Researcher: The binder covers a patch of helices, strands and loops on a SinR-like protein from Enterobacterales.

The target sequence is: MARYIITYDLVNRKDYGPLIERIKKYRKWAHPLESVWIVMTDDSATKIRDDLKNCLDNDDKVLVMKTTQGASWSGLNNNVSEWIKNNPAS

The starting antibody Fv is: VH: EVQLVESGGGLVQPGGSLRLSCAASGFTISDYEIHWVRQAPGKGLEWVASIWYGGRLKYYADSVKGRFTISADTSKNTAYLQMNSLRAEDTAVYYCARKTIPAYVSTGDTRYYWGQGTLVTVSS VL: DIQMTQSPSSLSASVGDRVTITCRASQDIDDFLAWYQQKPGKAPKLLIYSATSLESGVPSRFSGSRSGTDFTLTISSLQPEDFATYYCQQTDNAFTSLTFGQGTKVEIK

Folding the sequences together gives this model.
Amino acid sequence: MARYIITYDLVNRKDYGPLIERIKKYRKWAHPLESVWIVMTDDSATKIRDDLKNCLDNDDKVLVMKTTQGASWSGLNNNVSEWIKNNPAS
Amino acid sequence: EVQLVESGGGLVQPGGSLRLSCAASGFTISDYEIHWVRQAPGKGLEWVASIWYGGRLKYYADSVKGRFTISADTSKNTAYLQMNSLRAEDTAVYYCARKTIPAYVSTGDTRYYWGQGTLVTVSS
Amino acid sequence: DIQMTQSPSSLSASVGDRVTITCRASQDIDDFLAWYQQKPGKAPKLLIYSATSLESGVPSRFSGSRSGTDFTLTISSLQPEDFATYYCQQTDNAFTSLTFGQGTKVEIK
């Protein structure tokens, strides 16, 4: 499994529910910041992007990036901090 | 100790409005999913609405969409269900429920804390 | 949307009987299923979480099992206090709604 960061800008006030549901189907995820998620998956970054695009409009923006192990943070919820520690990049 | 206390139920005529409260203690309400679930007399449990991240995400059952509004006031550590255009079929005990784990991470522990419920009766 | 189909809707049984209640999810929900007991005028009481895990303080005569999207609650030897209504609930975080089975009323024969 690889670790990915997902971030997005959704244009106009719309229902984020379908996108959130799709991200949560990765089963291993954290939601550290409002528009930022971390997931663990065997899927490629391209497949993740394509799957998420099905929940997005043409004017929405999404970035998917595989991470290395190095991470640093401040001000995150303690459960997110523990999740990151317990789900290292391989 | 985690507690959820519902209030605001009562008798109301069809077309009327009520606001239910779910007062939370022992945790910060904006860190958790809060759900309203209702049970009509002699019937099963039916999900009504959910609020996530202190109000950033809200979800409604089709049966209440457009009539009910879920909200939260973090300064009072309380969630609300504003019920408008009430119908006889909205008669039920309304429970609030909180997942045991914060909404920010995936988890295998998906248990819920439940409040005691508050009765709403919609009758002429 | 996900549906939880619970059966039977009711059953009659005697003290000492083995009782089995089933719940089927319309989609894969992994082990994210809970079983509740509810008595009149009371909030639901958790019995089983994560499909097979017994909640603290719940008697060992209650057990849960899973085969794919099929879930089963078993009461190995029914006791007088077990006459109640039972509900399954999907608890999968991937869904934004909470979904319950229709309930099973267990009555004295």

Numbering runs sequentially along each chain, without an antibody scheme. How do they meet?

Modeller: Every structure and outcome here is a computer prediction, not a measurement. Heavy-chain CDR-H3 forms backbone hydrogen bonds with target Trp29 and His31, while heavy-chain Val105 nestles against target Ala30, Asn79, Val80 and Trp83. CDR-H2 reaches target Lys24, His31 and Glu34, and light-chain CDR-L3 meets target Glu21, Lys24, Lys25 and Arg27. Each variant is compared with the parent sequence, the best design so far.

Researcher: What does heavy-chain p.Leu57Ile + light-chain p.Phe95Tyr do?

Modeller: The predicted effect is neutral, so the parent sequence stays. In CDR-H2, heavy-chain Ile57 rests on target Tyr16, where leucine grazed Ile20. In CDR-L3, light-chain Tyr95 gains a hydrogen bond to target Lys25. These contacts bring no evident net benefit.

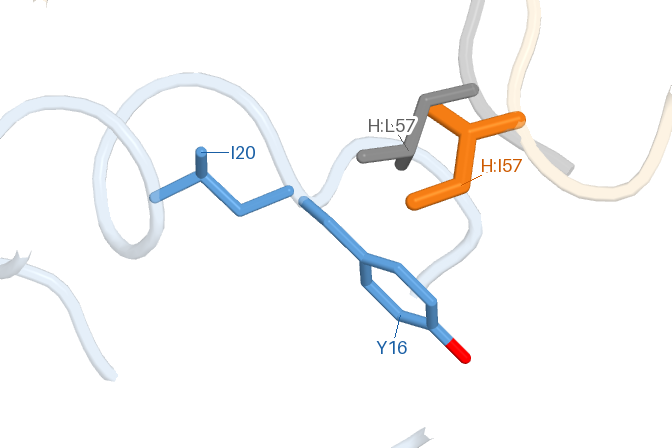
Heavy-chain p.Leu57Ile beside target Tyr16 and Ile20, with the old side chain gray, the new one orange and target residues blue. Here and below, any dashes link polar atoms that lie close in one sampled model; some don't hold up in repeat predictions, and the text doesn't count them.

Researcher: And heavy-chain p.Arg56Leu + p.Ser106Glu?

Modeller: The pair is expected to help, and becomes the parent sequence. Heavy-chain position 56, in CDR-H2, trades a salt bridge with target Glu34 for light contact with Tyr16 and Ile20, which suit a hydrophobic leucine. In CDR-H3, heavy-chain Glu106 keeps the backbone pairing with target Trp29 but loses serine's side-chain hydrogen bonds to the Arg27 and Trp29 backbone. This variant cannot apportion the credit.

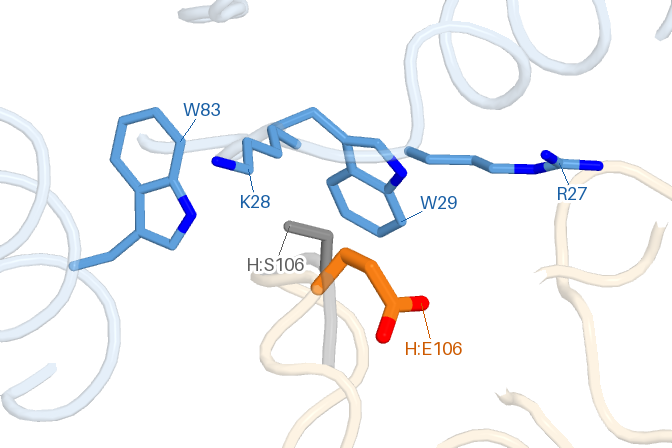
Heavy-chain p.Ser106Glu with target Arg27, Lys28, Trp29 and Trp83.

Researcher: What about heavy-chain p.Tyr53Arg + p.Ile101Asp + p.Glu106Arg with light-chain p.Ile29Met?

Modeller: It is strongly disfavored by the calculation, which finds no reliable binding position. In the parent sequence, heavy-chain Tyr53 hydrogen-bonds to target His31, and both isoleucines only skim the target. Arginine at heavy-chain 106 might be repelled by target Arg27 and Lys28, but any of the swaps could contribute.

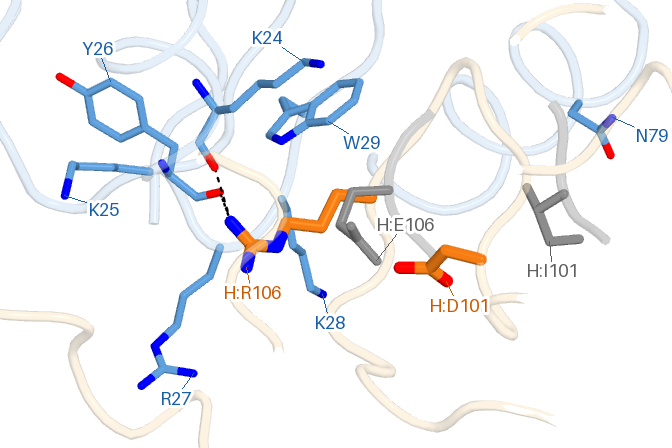
Heavy-chain p.Glu106Arg + p.Ile101Asp with target Lys24 through Trp29 and Asn79.

Researcher: What does heavy-chain p.Glu106Ser do alone?

Modeller: It is predicted to bind more tightly and is carried forward. Serine regains its hydrogen bonds to the backbone of target Arg27 and Trp29, suggesting that a small hydroxyl suits this strand edge. The new parent sequence differs from the start only by heavy-chain Leu56, so the leucine accounts for the gain so far.

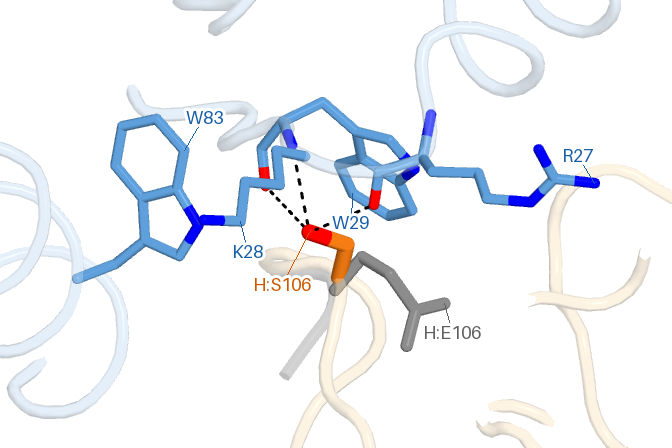
Heavy-chain p.Glu106Ser with target Arg27, Lys28, Trp29 and Trp83.

Researcher: How about heavy-chain p.Glu33Asp + p.Ala103Ile + p.Tyr112Phe with light-chain p.Phe32Tyr?

Modeller: The predicted effect is positive, and all four swaps join the parent sequence. Heavy-chain 33 and 112 make no lasting target contact, heavy-chain 103 still just brushes target Trp29, and light-chain 32 eases away from target Arg27. Elsewhere, heavy-chain Tyr53 gains packing on target Ile20 and heavy-chain Ser106 a hydrogen bond to target Trp83, while heavy-chain Trp52 leaves target Trp29. The benefit may be indirect, through loop shape.

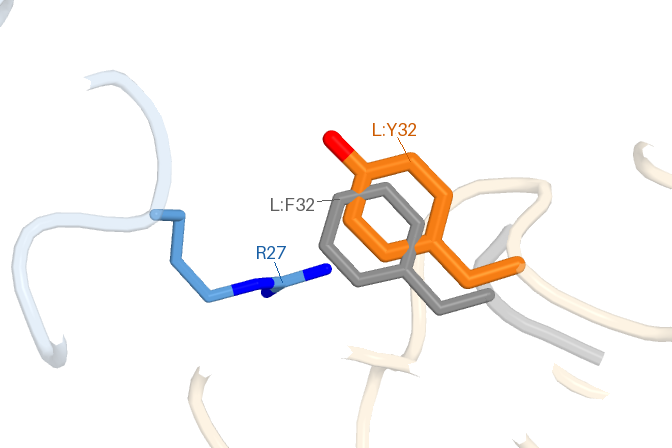
Light-chain p.Phe32Tyr beside target Arg27.

Researcher: And light-chain p.Phe95Tyr by itself?

Modeller: No real change is predicted, and it is not kept. The phenylalanine has no steady partner and the tyrosine only grazes target Arg27, so the hydroxyl seems to have little to do.

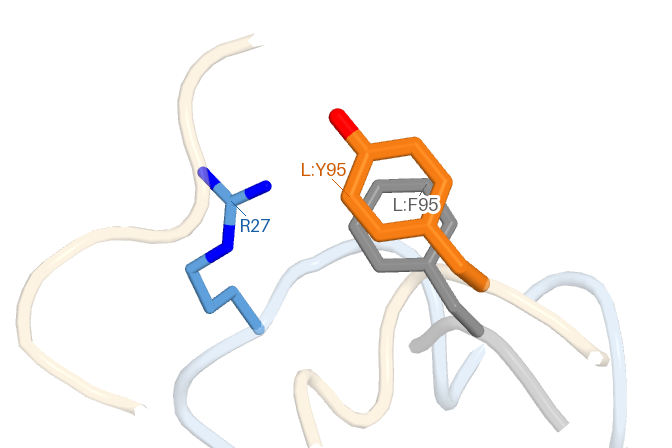
Light-chain p.Phe95Tyr beside target Arg27.

Researcher: What happens with heavy-chain p.Leu56Arg + p.Tyr104Phe?

Modeller: The pair is expected to hurt. Heavy-chain Arg56 recovers the salt bridge with target Glu34 but gives up leucine's packing on Tyr16 and Gly17. Heavy-chain Phe104, in CDR-H3, keeps the backbone bond to target His31 and adds contact with Asn77. Given the earlier gain from leucine, arginine is the likelier cause, perhaps because a salt bridge competing with water is worth less than that packing.

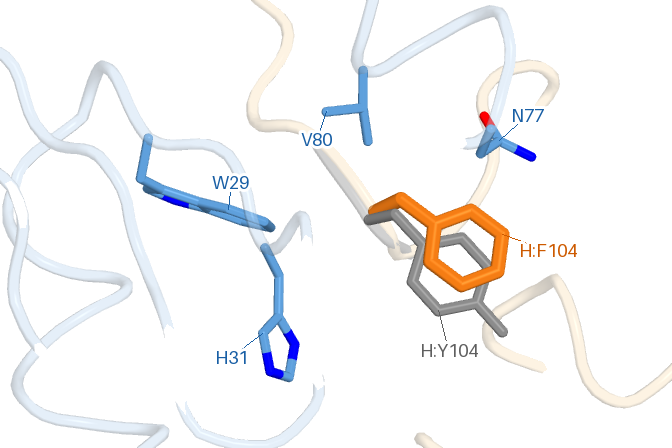
Heavy-chain p.Tyr104Phe with target Trp29, His31, Asn77 and Val80.

Researcher: And heavy-chain p.Tyr59Trp + p.Pro102Tyr + p.Ser106Arg with light-chain p.Thr96Ile?

Modeller: This variant is predicted to bind more weakly, and it sits differently on the target. Heavy-chain Trp59 and light-chain Ile96 both engage target Glu21, but heavy-chain Tyr102 loosens proline's contact with target Asn79. Heavy-chain Arg106 replaces serine's side-chain hydrogen bonds with one to the target Tyr26 backbone. CDR-H2 also loses packing on target Ile20 and Lys24, so the larger side chains may together displace the binder.

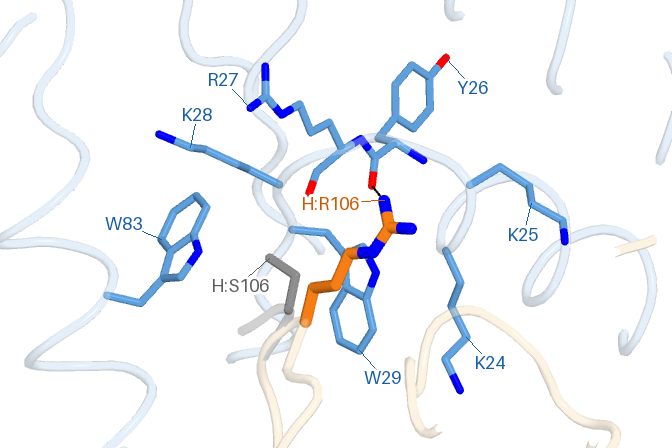
Heavy-chain p.Ser106Arg with target Lys24 through Trp29 and Trp83.

Researcher: What of heavy-chain p.Leu56Arg + p.Tyr104Ser + p.Val105Asp + p.Ser106Gly?

Modeller: The predicted effect is strongly negative, with no trustworthy arrangement of the complex. Aspartate puts a charge where valine fits against target Ala30, Val80 and Trp83, while glycine removes serine's hydroxyl and may loosen the loop. The leucine and the aromatic ring also go, so blame cannot be assigned.

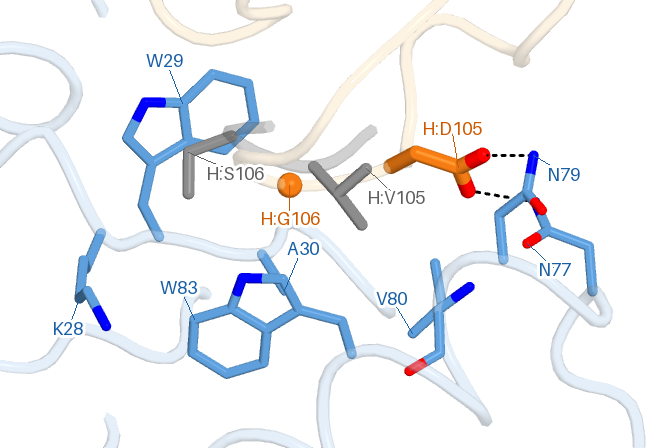
Heavy-chain p.Val105Asp + p.Ser106Gly with target Lys28, Trp29, Ala30, Asn77, Asn79, Val80 and Trp83.

Researcher: How does heavy-chain p.Ser106Leu fare?

Modeller: It is expected to hurt a great deal. Leucine keeps the backbone pairing with target Trp29 and lies against Arg27 and Trp29, but its side chain cannot hydrogen-bond. It probably crowds target backbone groups while leaving them without a polar partner.

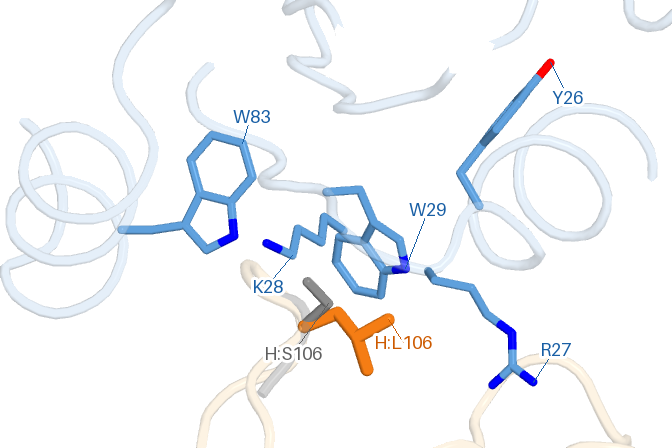
Heavy-chain p.Ser106Leu with target Tyr26 through Trp29 and Trp83.

Researcher: And light-chain p.Asp28Phe?

Modeller: The calculation is indifferent, so the parent sequence stands. This CDR-L1 residue keeps its backbone hydrogen bond to target Arg27 and exchanges a salt bridge for packing. An aromatic ring can lie against arginine, which may offset the lost charge pair.

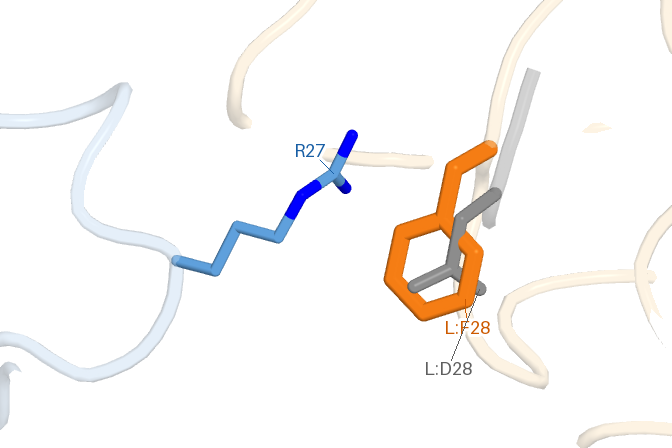
Light-chain p.Asp28Phe beside target Arg27.

Researcher: What about heavy-chain p.Leu56Lys + p.Tyr104Thr with light-chain p.Tyr32Glu + p.Ala94Ile?

Modeller: It is predicted to bind far more weakly, and no convincing complex emerges. Lysine replaces the leucine lying on target Tyr16 and Gly17, threonine removes the ring from the residue bonded to target His31, and both light-chain swaps alter neighbors of target Arg27. Their separate effects are unknown.

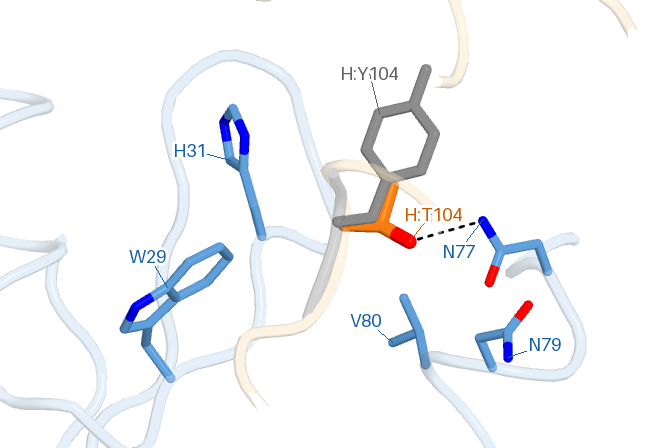
Heavy-chain p.Tyr104Thr with target Trp29, His31, Asn77, Asn79 and Val80.

Researcher: And heavy-chain p.Tyr53Arg + p.Leu56Tyr + p.Leu57Val with light-chain p.Asp30Asn?

Modeller: The calculation disfavors it. Heavy-chain Arg53 still hydrogen-bonds to target His31, but it and heavy-chain Tyr56 now contact target Glu34, leaving Ile20, Tyr16 and Gly17. Heavy-chain Val57 moves from target Gly17 and Ile20 to Tyr16, while light-chain 30 remains marginal. Thinner coverage of the target's helix plausibly explains the loss.

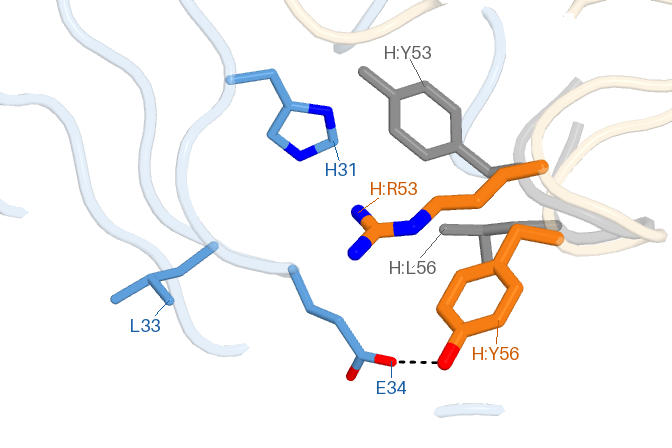
Heavy-chain p.Leu56Tyr + p.Tyr53Arg with target His31, Leu33 and Glu34, the old binder laid onto the new pose.

Researcher: What does heavy-chain p.Lys99Asn + p.Tyr104Phe do?

Modeller: The predicted effect is negative. Heavy-chain 99, at the base of CDR-H3, has no steady target contact in either form. Heavy-chain Phe104 again keeps its bond to target His31 and adds Asn77, while light-chain Asn93 loses target Trp29. These contacts offer no clear explanation.

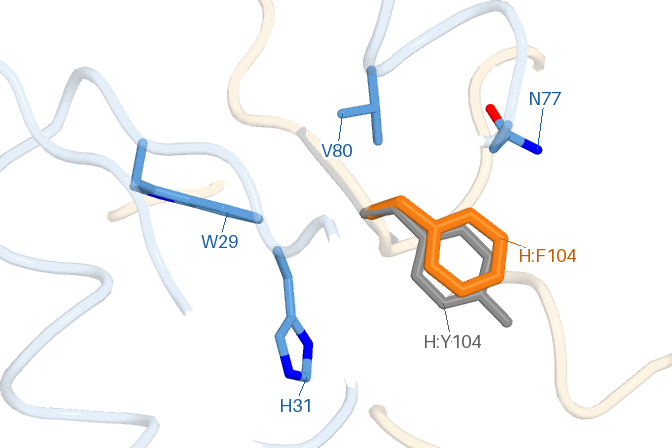
Heavy-chain p.Tyr104Phe with target Trp29, His31, Asn77 and Val80.

Researcher: And heavy-chain p.Ser106Ile?

Modeller: It is heavily disfavored by the calculation. Isoleucine touches target Arg27, Lys28 and Trp29 and preserves the backbone pairing, yet serine's side-chain hydrogen bonds are gone. As with leucine, hydrophobic bulk appears a poor substitute for the hydroxyl.

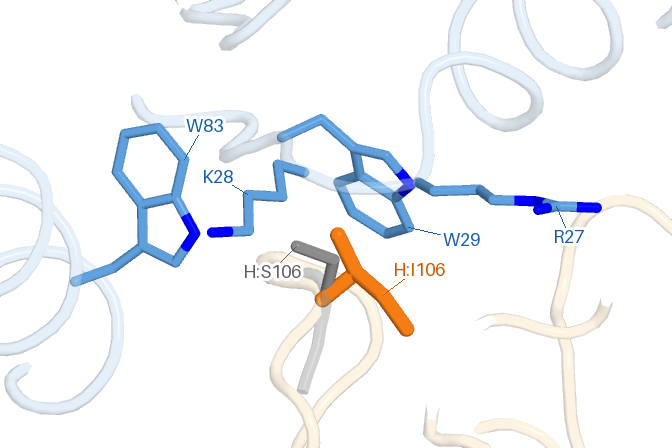
Heavy-chain p.Ser106Ile with target Arg27, Lys28, Trp29 and Trp83.

Researcher: How about heavy-chain p.Tyr104Phe + light-chain p.Phe95Tyr?

Modeller: Predicted binding is about the same, and neither swap is kept. Light-chain 95 has no steady partner, and heavy-chain Phe104 retains its bond to target His31 while touching Asn77. Since the light-chain swap is neutral alone, the hydroxyl at heavy-chain 104 looks dispensable.

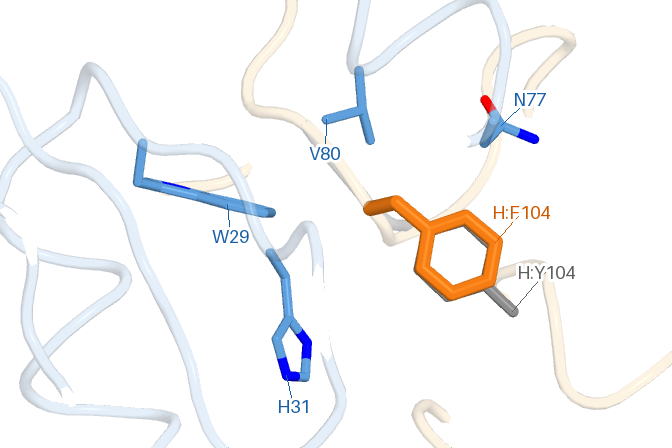
Heavy-chain p.Tyr104Phe with target Trp29, His31, Asn77 and Val80.

Researcher: And heavy-chain p.Leu56Arg + p.Val105Glu + p.Ser106Tyr with light-chain p.Asp92Asn?

Modeller: This is expected to hurt severely, and the binder finds no dependable placement. The swaps remove leucine's packing, bring charge to valine's largely hydrophobic site, put a ring in serine's place and give up light-chain Asp92's salt bridge with target Arg27. Each could contribute.

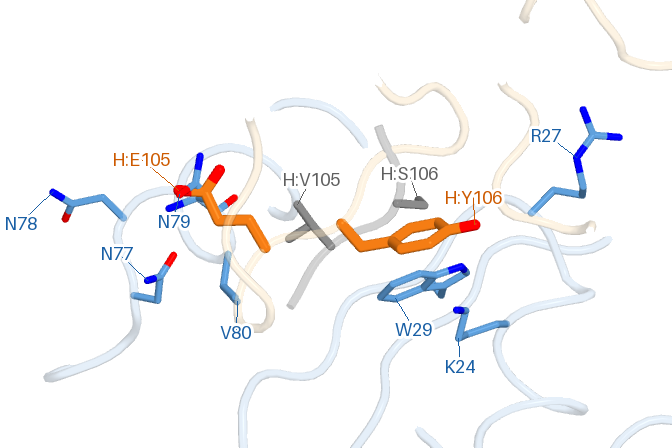
Heavy-chain p.Ser106Tyr + p.Val105Glu, laid onto the earlier design's pose, with target Lys24, Arg27, Trp29 and Asn77 through Val80.

Researcher: What about heavy-chain p.Ser30Gly + p.Tyr104Phe?

Modeller: The predicted effect is negligible, leaving the parent sequence in place. Heavy-chain 30, in CDR-H1, has no lasting target contact either way, and heavy-chain Phe104 behaves as before. That tolerance suggests the earlier loss with heavy-chain p.Lys99Asn + p.Tyr104Phe comes from removing the lysine, which may support the loop.

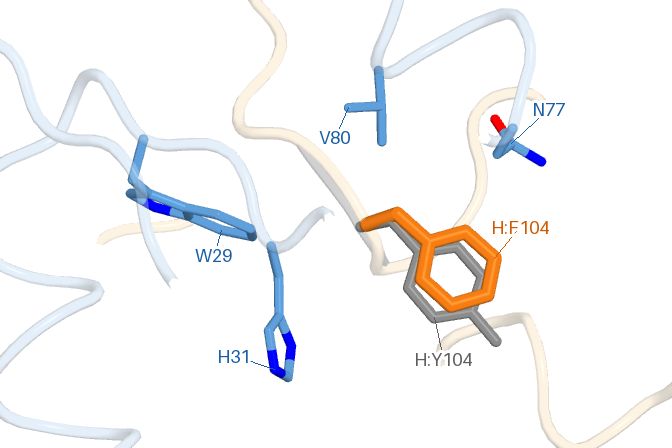
Heavy-chain p.Tyr104Phe with target Trp29, His31, Asn77 and Val80.

Researcher: Which design is best overall?

Modeller: The one carrying heavy-chain p.Glu33Asp + p.Arg56Leu + p.Ala103Ile + p.Tyr112Phe and light-chain p.Phe32Tyr. It is predicted to bind far more tightly than the start, with a confidently modelled interface.

Its sequence is: VH: EVQLVESGGGLVQPGGSLRLSCAASGFTISDYDIHWVRQAPGKGLEWVASIWYGGLLKYYADSVKGRFTISADTSKNTAYLQMNSLRAEDTAVYYCARKTIPIYVSTGDTRFYWGQGTLVTVSS VL: DIQMTQSPSSLSASVGDRVTITCRASQDIDDYLAWYQQKPGKAPKLLIYSATSLESGVPSRFSGSRSGTDFTLTISSLQPEDFATYYCQQTDNAFTSLTFGQGTKVEIK

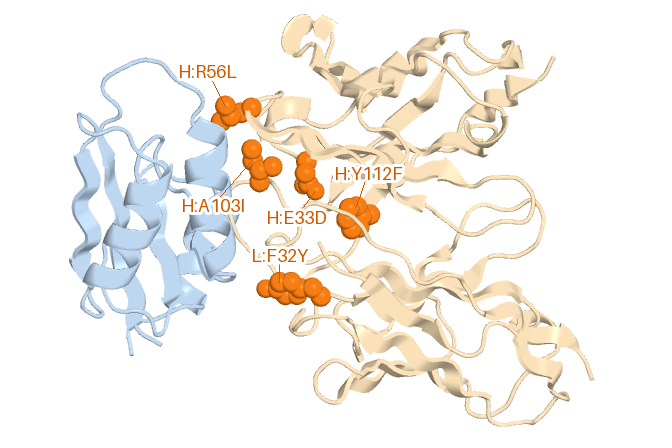
The whole final complex, with the target pale blue, the binder pale orange and side chains that differ from the start as orange spheres.

Researcher: So what does this target want from a binder?

Modeller: The predictions favor a CDR-H3 that pairs backbone to backbone with target Trp29 and His31. Heavy-chain 106 does best as serine, whose small hydroxyl reaches the target backbone; glutamate is poorer, and leucine and isoleucine much poorer. Heavy-chain Val105 supplies compact hydrophobic packing against target Ala30, Val80 and Trp83. Heavy-chain 104 appears to accept tyrosine or phenylalanine.

In CDR-H2, they favor leucine at heavy-chain 56, on target Tyr16 and Gly17, over arginine reaching for Glu34, with heavy-chain Tyr53 and Leu57 covering target Ile20. The light chain surrounds target Arg27, where light-chain Asp92 forms a salt bridge and light-chain 28 takes aspartate or phenylalanine.

Above all, the predictions argue against bulk at heavy-chain 106. They also discourage acidic residues at heavy-chain 105, small ones at 104 and loss of heavy-chain Lys99, though those swaps appear only in combinations.